Side-chain replacements in a nanobody directed at YfcL

The target is a YfcL family protein from Aliidiomarina, with this sequence: MSNESAVSIIAYAEQLEPVFDHAVETGSDDELFASGYLRGHFDLIVAQCDLAGEHNPEQFWAQLDAALERSKEELNPQDRAHVQNMLTRLKDAG

The starting nanobody, numbered sequentially along its chain and not by an antibody scheme, is: QVQLQESGGGLVQPGGSLRLSCAASGSINSIGKMGWYRQTPGNQRELVATIRLRTSPYYADSLKGRFTISRENAENTVYLQMNSLKPEDTAIYYCKYIQIFLGVGHDSYWGQGTQVTVSS

The predicted pose of the binder on its target:
Amino acid sequence: MSNESAVSIIAYAEQLEPVFDHAVETGSDDELFASGYLRGHFDLIVAQCDLAGEHNPEQFWAQLDAALERSKEELNPQDRAHVQNMLTRLKDAG
Amino acid sequence: QVQLQESGGGLVQPGGSLRLSCAASGSINSIGKMGWYRQTPGNQRELVATIRLRTSPYYADSLKGRFTISRENAENTVYLQMNSLKPEDTAIYYCKYIQIFLGVGHDSYWGQGTQVTVSS
């Protein structure tokens, strides 16, 4: 009856919460900025994937990468680097 | 909810100076960033300078030494001092605030823009 994998994109994203929590607990001001910036895009893409029925993490990461690329011009180079570092930590945990 | 109001634009001769102001209404925090962006005709907005409370500001390389961003916390106001102005600096200057909600995400707010024209 169900032909779905066991894990939804919501559940997948929840597994990554400790990475954000660690950044909030221990991050420098620059890391706190980057974490919050990335979190906004992350949560939006999770919501979009869920509404579309897209639960494949590979598609989620591709969409998140695209969203961050579209917005990068508003950030200075140092903030871009901090966002990329945070993104790498998320991908390594996922 | 944050609203931003720019002021201080106008017409100035080459070599002159202007001081732009961006007044924020509403709650701003120390983690978010205020910044100035400019848009010339036919081009996308480009970053000019950003500042966060208690950290060194960032400036686009081409503008170093001529532009200075500063912040007055008691007034929730960010300033852009522009010196040695050139015709190339003619643009609409926009203030932006990227607000960080720790553990939640972010929002962005733009001002309406203020015109700077450098012409004899």

All structures and changes in binding described here are computed predictions, and none has been confirmed by measurement.

Trial 1. The thing to know about Leu102Ile, in the binder's CDR3 loop, is that it is predicted to strengthen the interaction. Leucine packs against target Leu32, whereas isoleucine rests on target Val24. The side chain keeps its size and hydrophobic character but branches closer to the backbone, which may suit this nonpolar patch better. The design becomes the parent sequence, the best so far and the basis for the next replacement.

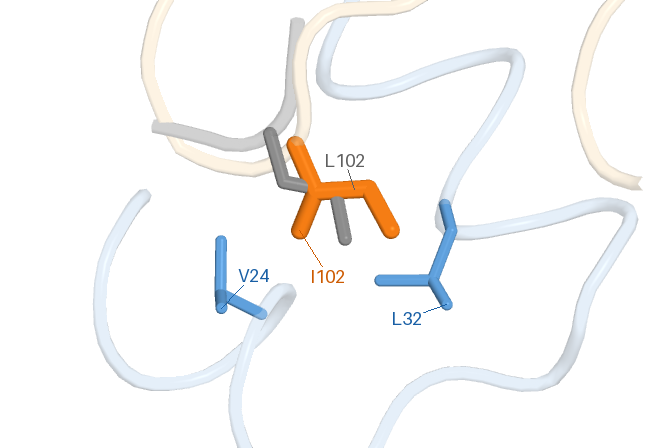
Leu102Ile beside target Val24 and Leu32, with the old side chain in gray, the new one in orange and target residues in blue. Each close-up shows one of several predicted models, with close polar atoms joined by dashes; only those that persist from model to model count as bonds in the text.

Trial 2. Predicted affinity after Tyr58Trp, in CDR2, stands above that of the parent sequence. Both rings lie against target Asn76 and Pro77, where a loop leads into a helix. Proline stacks well on aromatic faces, and the broader ring system of tryptophan plausibly covers the same partners more fully. Trp58 is carried forward.

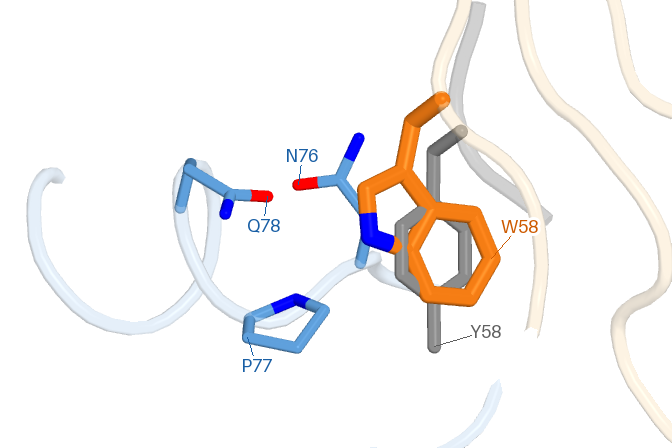
Tyr58Trp with target Asn76, Pro77 and Gln78.

Trial 3. With His106Phe, in CDR3, the binder is expected to bind more tightly. Histidine donates or accepts hydrogen bonds readily, and here it makes one to the backbone of target Tyr37 while packing on that residue, Gly40 and His41. Phenylalanine gives up the bond and keeps the packing. Glycine leaves an open spot on a helix surface, and a flat, nonpolar ring may fill it at a lower cost in shed water. Phe106 joins the parent sequence.

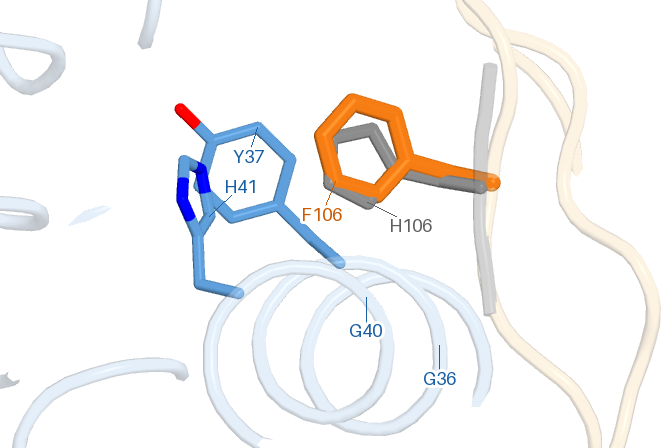
His106Phe with target Gly36, Tyr37, Gly40 and His41.

Trial 4. Introduced into CDR1, Ile31Val is predicted to be a roughly neutral change for binding. Isoleucine touches target Asp29, Leu32 and Phe33. Valine, shorter by one carbon, no longer reaches Asp29 but keeps the hydrophobic partners, which suggests that the aspartate contact adds little. The parent sequence retains Ile31.

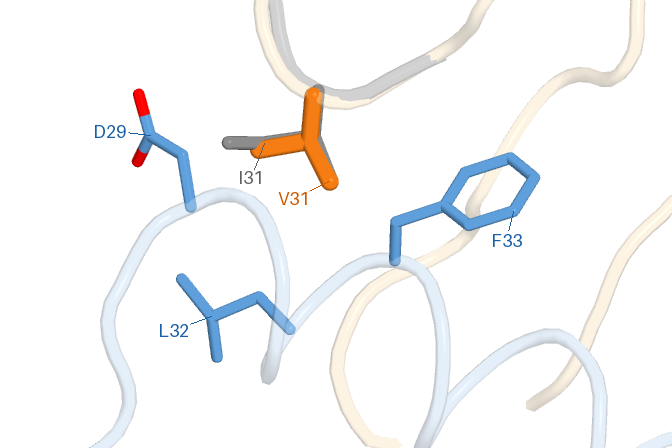
Ile31Val with target Asp29, Leu32 and Phe33.

Trial 5. Think of Ile100Leu, in CDR3, as a large downgrade to predicted binding. Isoleucine sits against target Phe33, Gly36 and Tyr37, and leucine loses Tyr37. Other contacts shift too: binder Ile31 leaves target Leu32 and Phe33, and binder Lys33 stops packing on target Asp79. Binder Arg52 gains contact with target Phe33 and a salt bridge to Asp79, but this does not compensate. Moving the branch point seems enough to unsettle a close fit, and Ile100 stays.

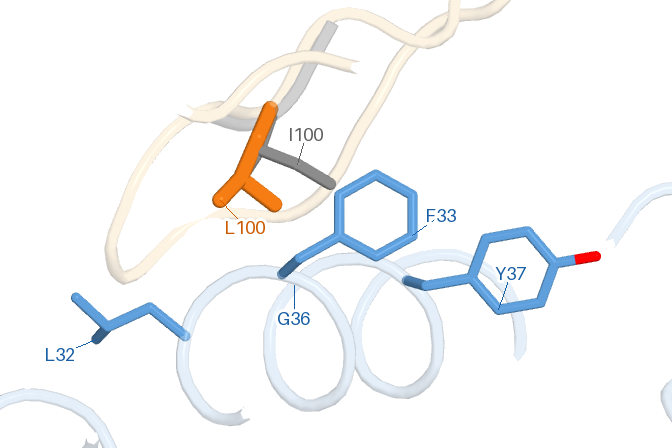
Ile100Leu with target Leu32, Phe33, Gly36 and Tyr37.

Trial 6. The thing to know about Gly105Tyr + Phe106Pro, both in CDR3, is that the pair is predicted to weaken the interaction greatly. In the parent sequence, Gly105 just grazes target Gly36, Arg39 and Gly40, while Phe106 covers Tyr37, Gly40 and His41. The variant cannot be placed reliably on the target, so there are no new contacts to read. Tyrosine adds bulk and proline restricts the backbone, but this trial cannot separate their effects. Neither is kept.

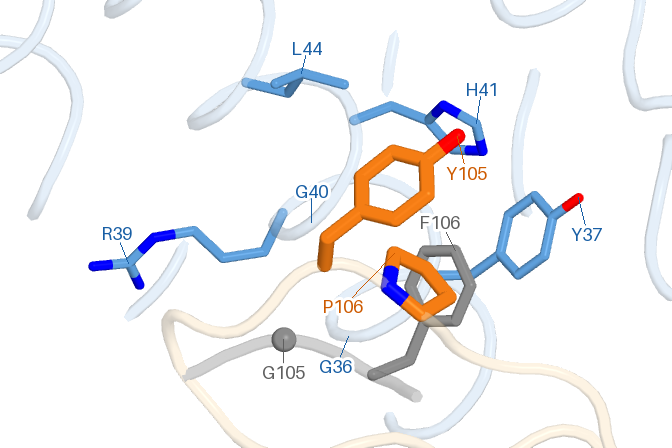
Gly105Tyr + Phe106Pro with target Gly36, Tyr37, Arg39, Gly40, His41 and Leu44.

Trial 7. Computed affinity after Ile100Lys falls far below that of the parent sequence. No trustworthy bound arrangement emerges for this variant. The isoleucine it removes faces target Phe33, Gly36 and Tyr37, none of which offers a negative charge to pair with lysine. Together with the leucine result, this suggests that the site needs both nonpolar chemistry and a particular shape. Ile100 remains.

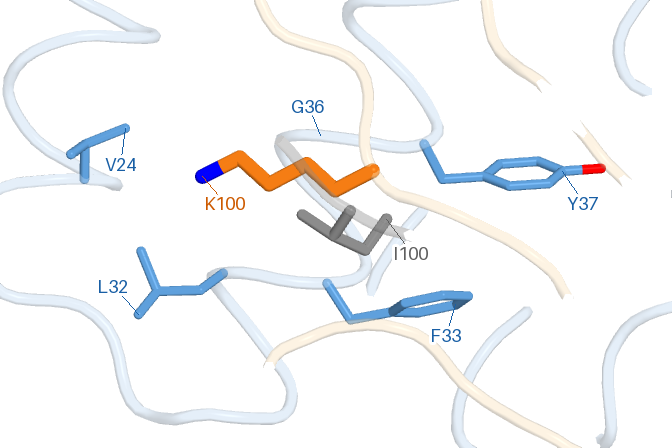
Ile100Lys with target Val24, Leu32, Phe33, Gly36 and Tyr37.

Trial 8. With Arg52Leu, in CDR2, the binder is expected to bind less tightly. Arginine packs on target Asp29 and Asp30 and forms a salt bridge with Asp30. Leucine still touches both and adds target Phe33, while binder Ile98 picks up target Tyr37. The salt bridge is gone, however, and extra packing is apparently a poor exchange for arginine's charged group beside these acids. The replacement is dropped.

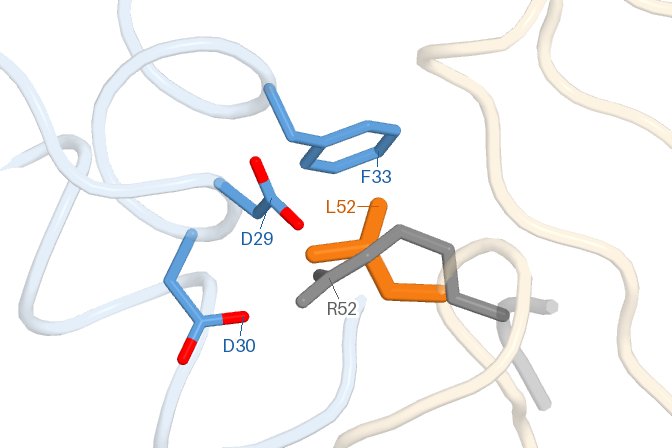
Arg52Leu with target Asp29, Asp30 and Phe33.

Trial 9. Introduced into CDR3, Ile98Val is a major setback for predicted binding. Isoleucine packs on target Phe33 in the parent sequence, and valine does the same, so the contacts do not explain the loss. One possibility is that the smaller side chain leaves a gap against the aromatic ring or gives the loop less support. The parent sequence keeps Ile98.

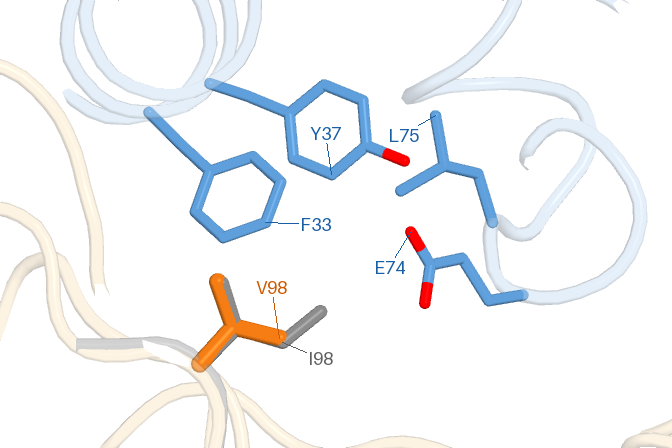
Ile98Val with target Phe33, Tyr37, Glu74 and Leu75.

Trial 10. Think of Gly32Phe, in CDR1, as a steep downgrade in modelled binding. The glycine only brushes target Phe33, and the added ring finds no stable partner on the target. Meanwhile binder Ile31 loses target Asp29, and framework Leu47 loses target Leu75. The loop may need glycine's small size or backbone freedom to seat the binder properly. Gly32 is retained.

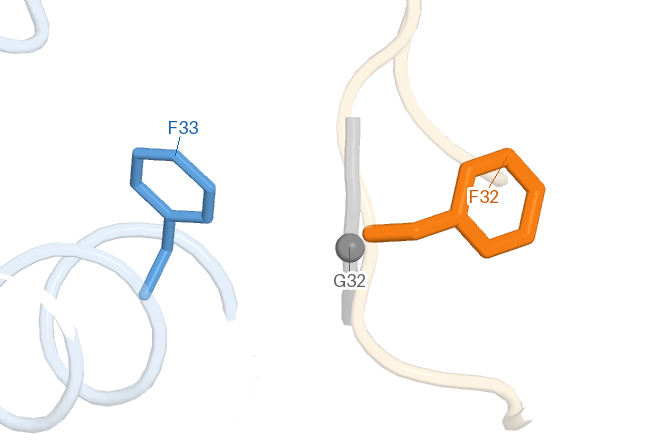
Gly32Phe with target Phe33.

Trial 11. The thing to know about Trp58Phe is that it weakens the predicted interaction with the target. Phenylalanine still lies on target Asn76 and Pro77, although binder Leu47 loses its contact with target Leu75. Tryptophan has now outperformed both tyrosine and phenylalanine at this position, which points to the breadth of its ring system as the useful feature. Trp58 stays.

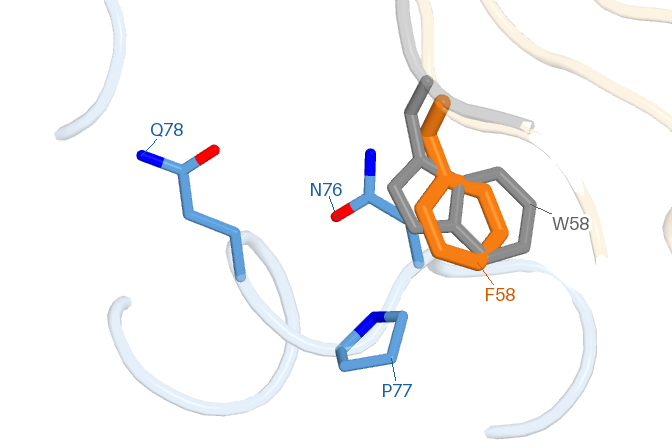
Trp58Phe with target Asn76, Pro77 and Gln78.

Trial 12. Predicted affinity after Phe106Pro, this time on its own, stands far below that of the parent sequence. As in trial 6, the bound position is too uncertain to interpret. Proline removes the aromatic face that covers target Tyr37, Gly40 and His41, and it may also distort CDR3. It is sufficient for a large loss without Gly105Tyr, whose own effect remains unknown. Phe106 is kept.

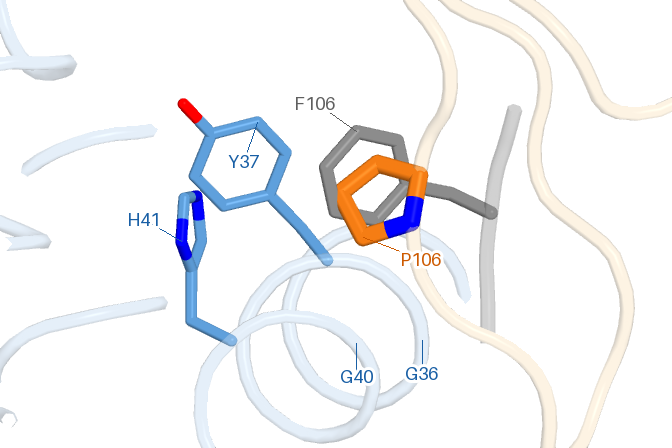
Phe106Pro with target Gly36, Tyr37, Gly40 and His41.

Trial 13. With Arg52Lys, the binder is expected to hold the target less tightly. Lysine preserves the positive charge and the salt bridge to target Asp30, but it lacks arginine's packing on Asp29 and Asp30. Leucine supplied packing without charge, and lysine supplies charge without packing. Since both fall short, the site probably benefits from arginine's broad, flat guanidinium group, which provides the two together. Arg52 remains.

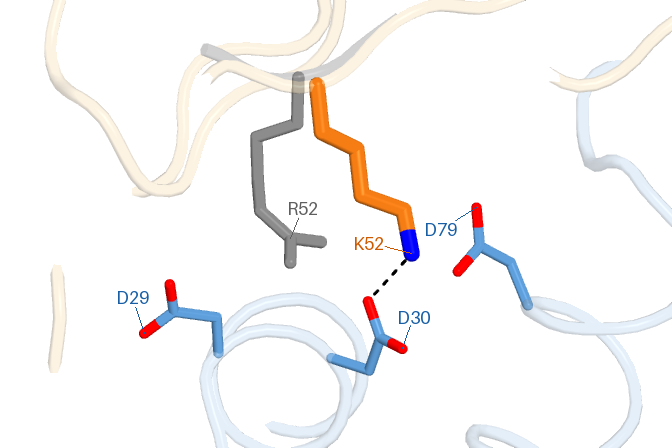
Arg52Lys with target Asp29, Asp30 and Asp79.

Trial 14. Introduced into this binder, Ile98Phe is computed to be about neutral for binding. The ring keeps isoleucine's contact with target Phe33 and extends to target Tyr37 and Glu74, yet the wider reach brings no clear gain. Set beside the valine result, this suggests that the position needs a minimum of hydrophobic bulk and merely tolerates more. The parent sequence is unchanged.

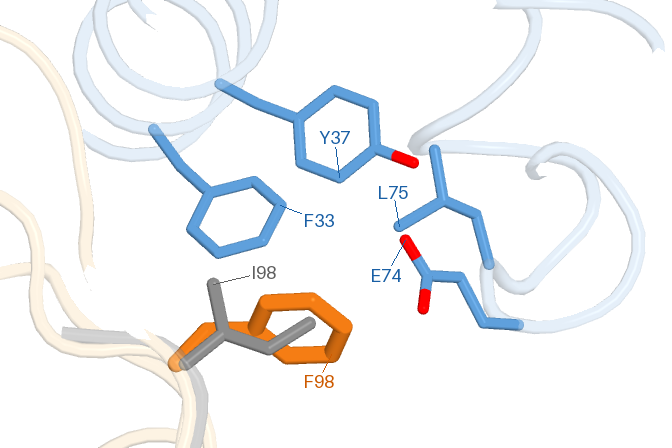
Ile98Phe with target Phe33, Tyr37, Glu74 and Leu75.

Trial 15. Think of Phe106Ser as a severe downgrade to expected binding. Serine makes a hydrogen bond to the backbone of target Gly36 but gives up the packing on Tyr37, Gly40 and His41. A new contact between binder Ile98 and target Tyr37 does not make up for it. Both serine and histidine bond to the target backbone and both trail phenylalanine, so covering this helix with a flat, nonpolar ring appears to matter more. Serine is not adopted.

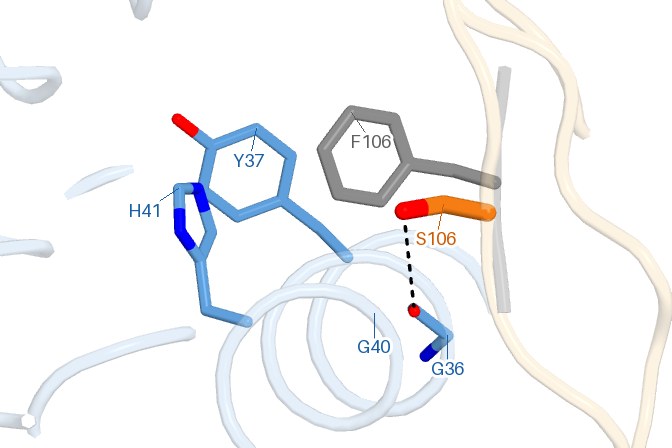
Phe106Ser with target Gly36, Tyr37, Gly40 and His41.

Trial 16. The thing to know about Ile100Thr + Gly103Val, both in CDR3, is that they sharply weaken the modelled interaction. Threonine keeps isoleucine's contacts with target Phe33, Gly36 and Tyr37, but brings a polar hydroxyl to them. Gly103 skims target Val24 and Arg39, and valine skims only Arg39. Binder Ile98 gains target Glu74, while binder Ile31 loses target Phe33. A smaller, more polar residue at 100 would fit the earlier losses there, but valine could also strain the loop, so the cause is unresolved. Both replacements are discarded.

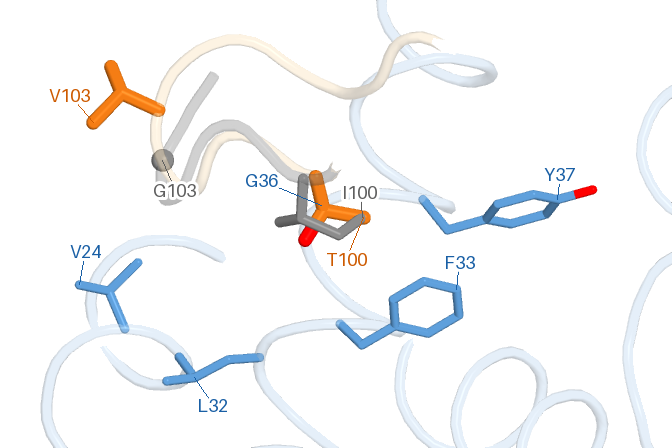
Ile100Thr + Gly103Val with target Val24, Leu32, Phe33, Gly36 and Tyr37.

Trial 17. Affinity after Lys96Arg, at the base of CDR3, is predicted to stand below that of the parent sequence. Either side chain forms a salt bridge with target Glu74, so the contacts leave the difference unexplained. The bulkier tip of arginine may be harder to accommodate here. With position 52 favoring the opposite choice, the two basic residues are evidently not interchangeable. Lys96 stays.

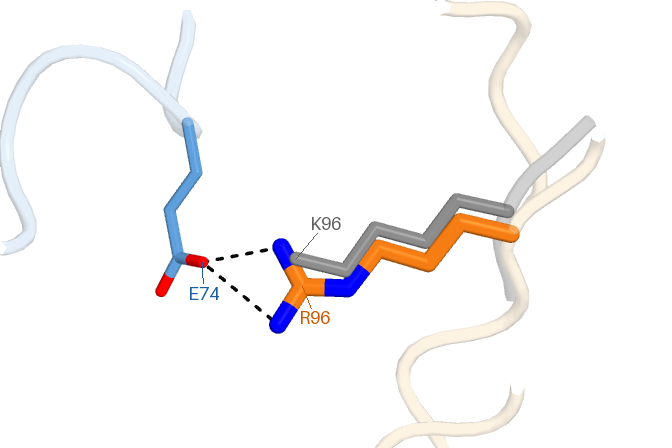
Lys96Arg with target Glu74.

Trial 18. With Lys33Leu + Leu53Ser, in CDR1 and CDR2 respectively, the binder is expected to bind more tightly. Binder Lys33 packs on target Phe33 and Asp79 and forms a salt bridge with Asp79, whereas leucine keeps only Phe33. Binder Arg52 takes over that salt bridge and gains target Phe33 while leaving Asp29, and binder Ile98 gains target Tyr37. Neither leucine nor serine at 53 makes a lasting target contact. The aromatic ring may prefer a nonpolar neighbor as long as Asp79 stays paired, but neither replacement is tried alone, so the credit belongs to the pair. Both enter the parent sequence.

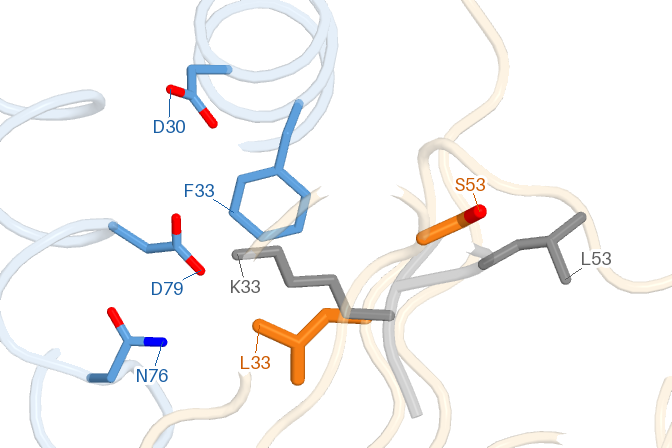
Lys33Leu + Leu53Ser with target Asp30, Phe33, Asn76 and Asp79.

Trial 19. Introduced into this new parent sequence, Ile31Leu leaves predicted binding about where it was. Leucine keeps the contacts with target Asp29 and Leu32 and lets go of Phe33. As with valine earlier, a different aliphatic shape is tolerated, which suggests that this position is not tightly enclosed. Ile31 is retained.

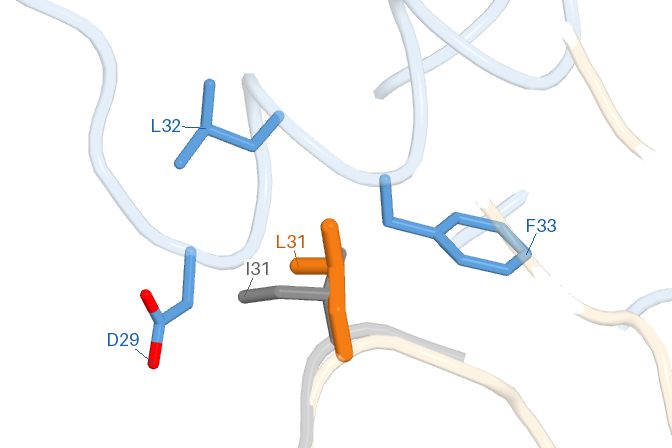
Ile31Leu with target Asp29, Leu32 and Phe33.

The best design overall is the one from trial 18, carrying Lys33Leu + Leu53Ser + Tyr58Trp + Leu102Ile + His106Phe. It is predicted to bind far better than the starting nanobody, and its interface is modelled with confidence.

Its sequence is: QVQLQESGGGLVQPGGSLRLSCAASGSINSIGLMGWYRQTPGNQRELVATIRSRTSPWYADSLKGRFTISRENAENTVYLQMNSLKPEDTAIYYCKYIQIFIGVGFDSYWGQGTQVTVSS

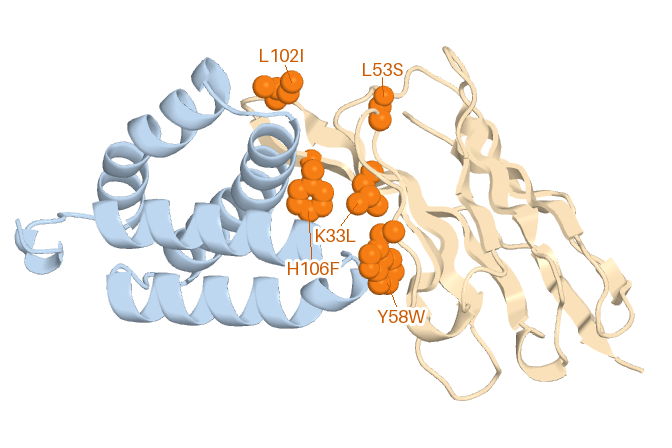
The whole final complex, with the target in pale blue, the binder in pale orange and the side chains that differ from the start as orange spheres.

For this target, the predictions favor close hydrophobic packing along the helix that runs through target Leu32, Phe33, Tyr37 and His41. Binder position 100 does best with isoleucine, position 98 with isoleucine or phenylalanine, and position 106 with phenylalanine. Ile102 suits the neighboring patch of target Val24 and Leu32, and it touches both in the final model. Binder position 31 accepts isoleucine, valine or leucine, while Leu33, against target Phe33, is favored in combination with Ser53.

Around that core, the predictions favor specific partners for the target's acids: binder Arg52 for Asp30 and Asp79, and binder Lys96 for Glu74. Target Asn76 and Pro77 are best covered by tryptophan at binder position 58. Binder Tyr37 hydrogen-bonds to the backbone of target Glu74, binder Thr50 bonds to Asn76, and binder Leu47 packs on Leu75 and Asn76, although no trial tests those binder positions.

The predictions argue against leucine or lysine at binder position 100, shrinking 98 to valine, proline or serine at 106, a bulky ring in place of Gly32, a smaller ring at 58, and swapping lysine and arginine at 52 or 96. Throughout, they favor side chains whose shape and chemistry fit the site over those that simply touch more of the target.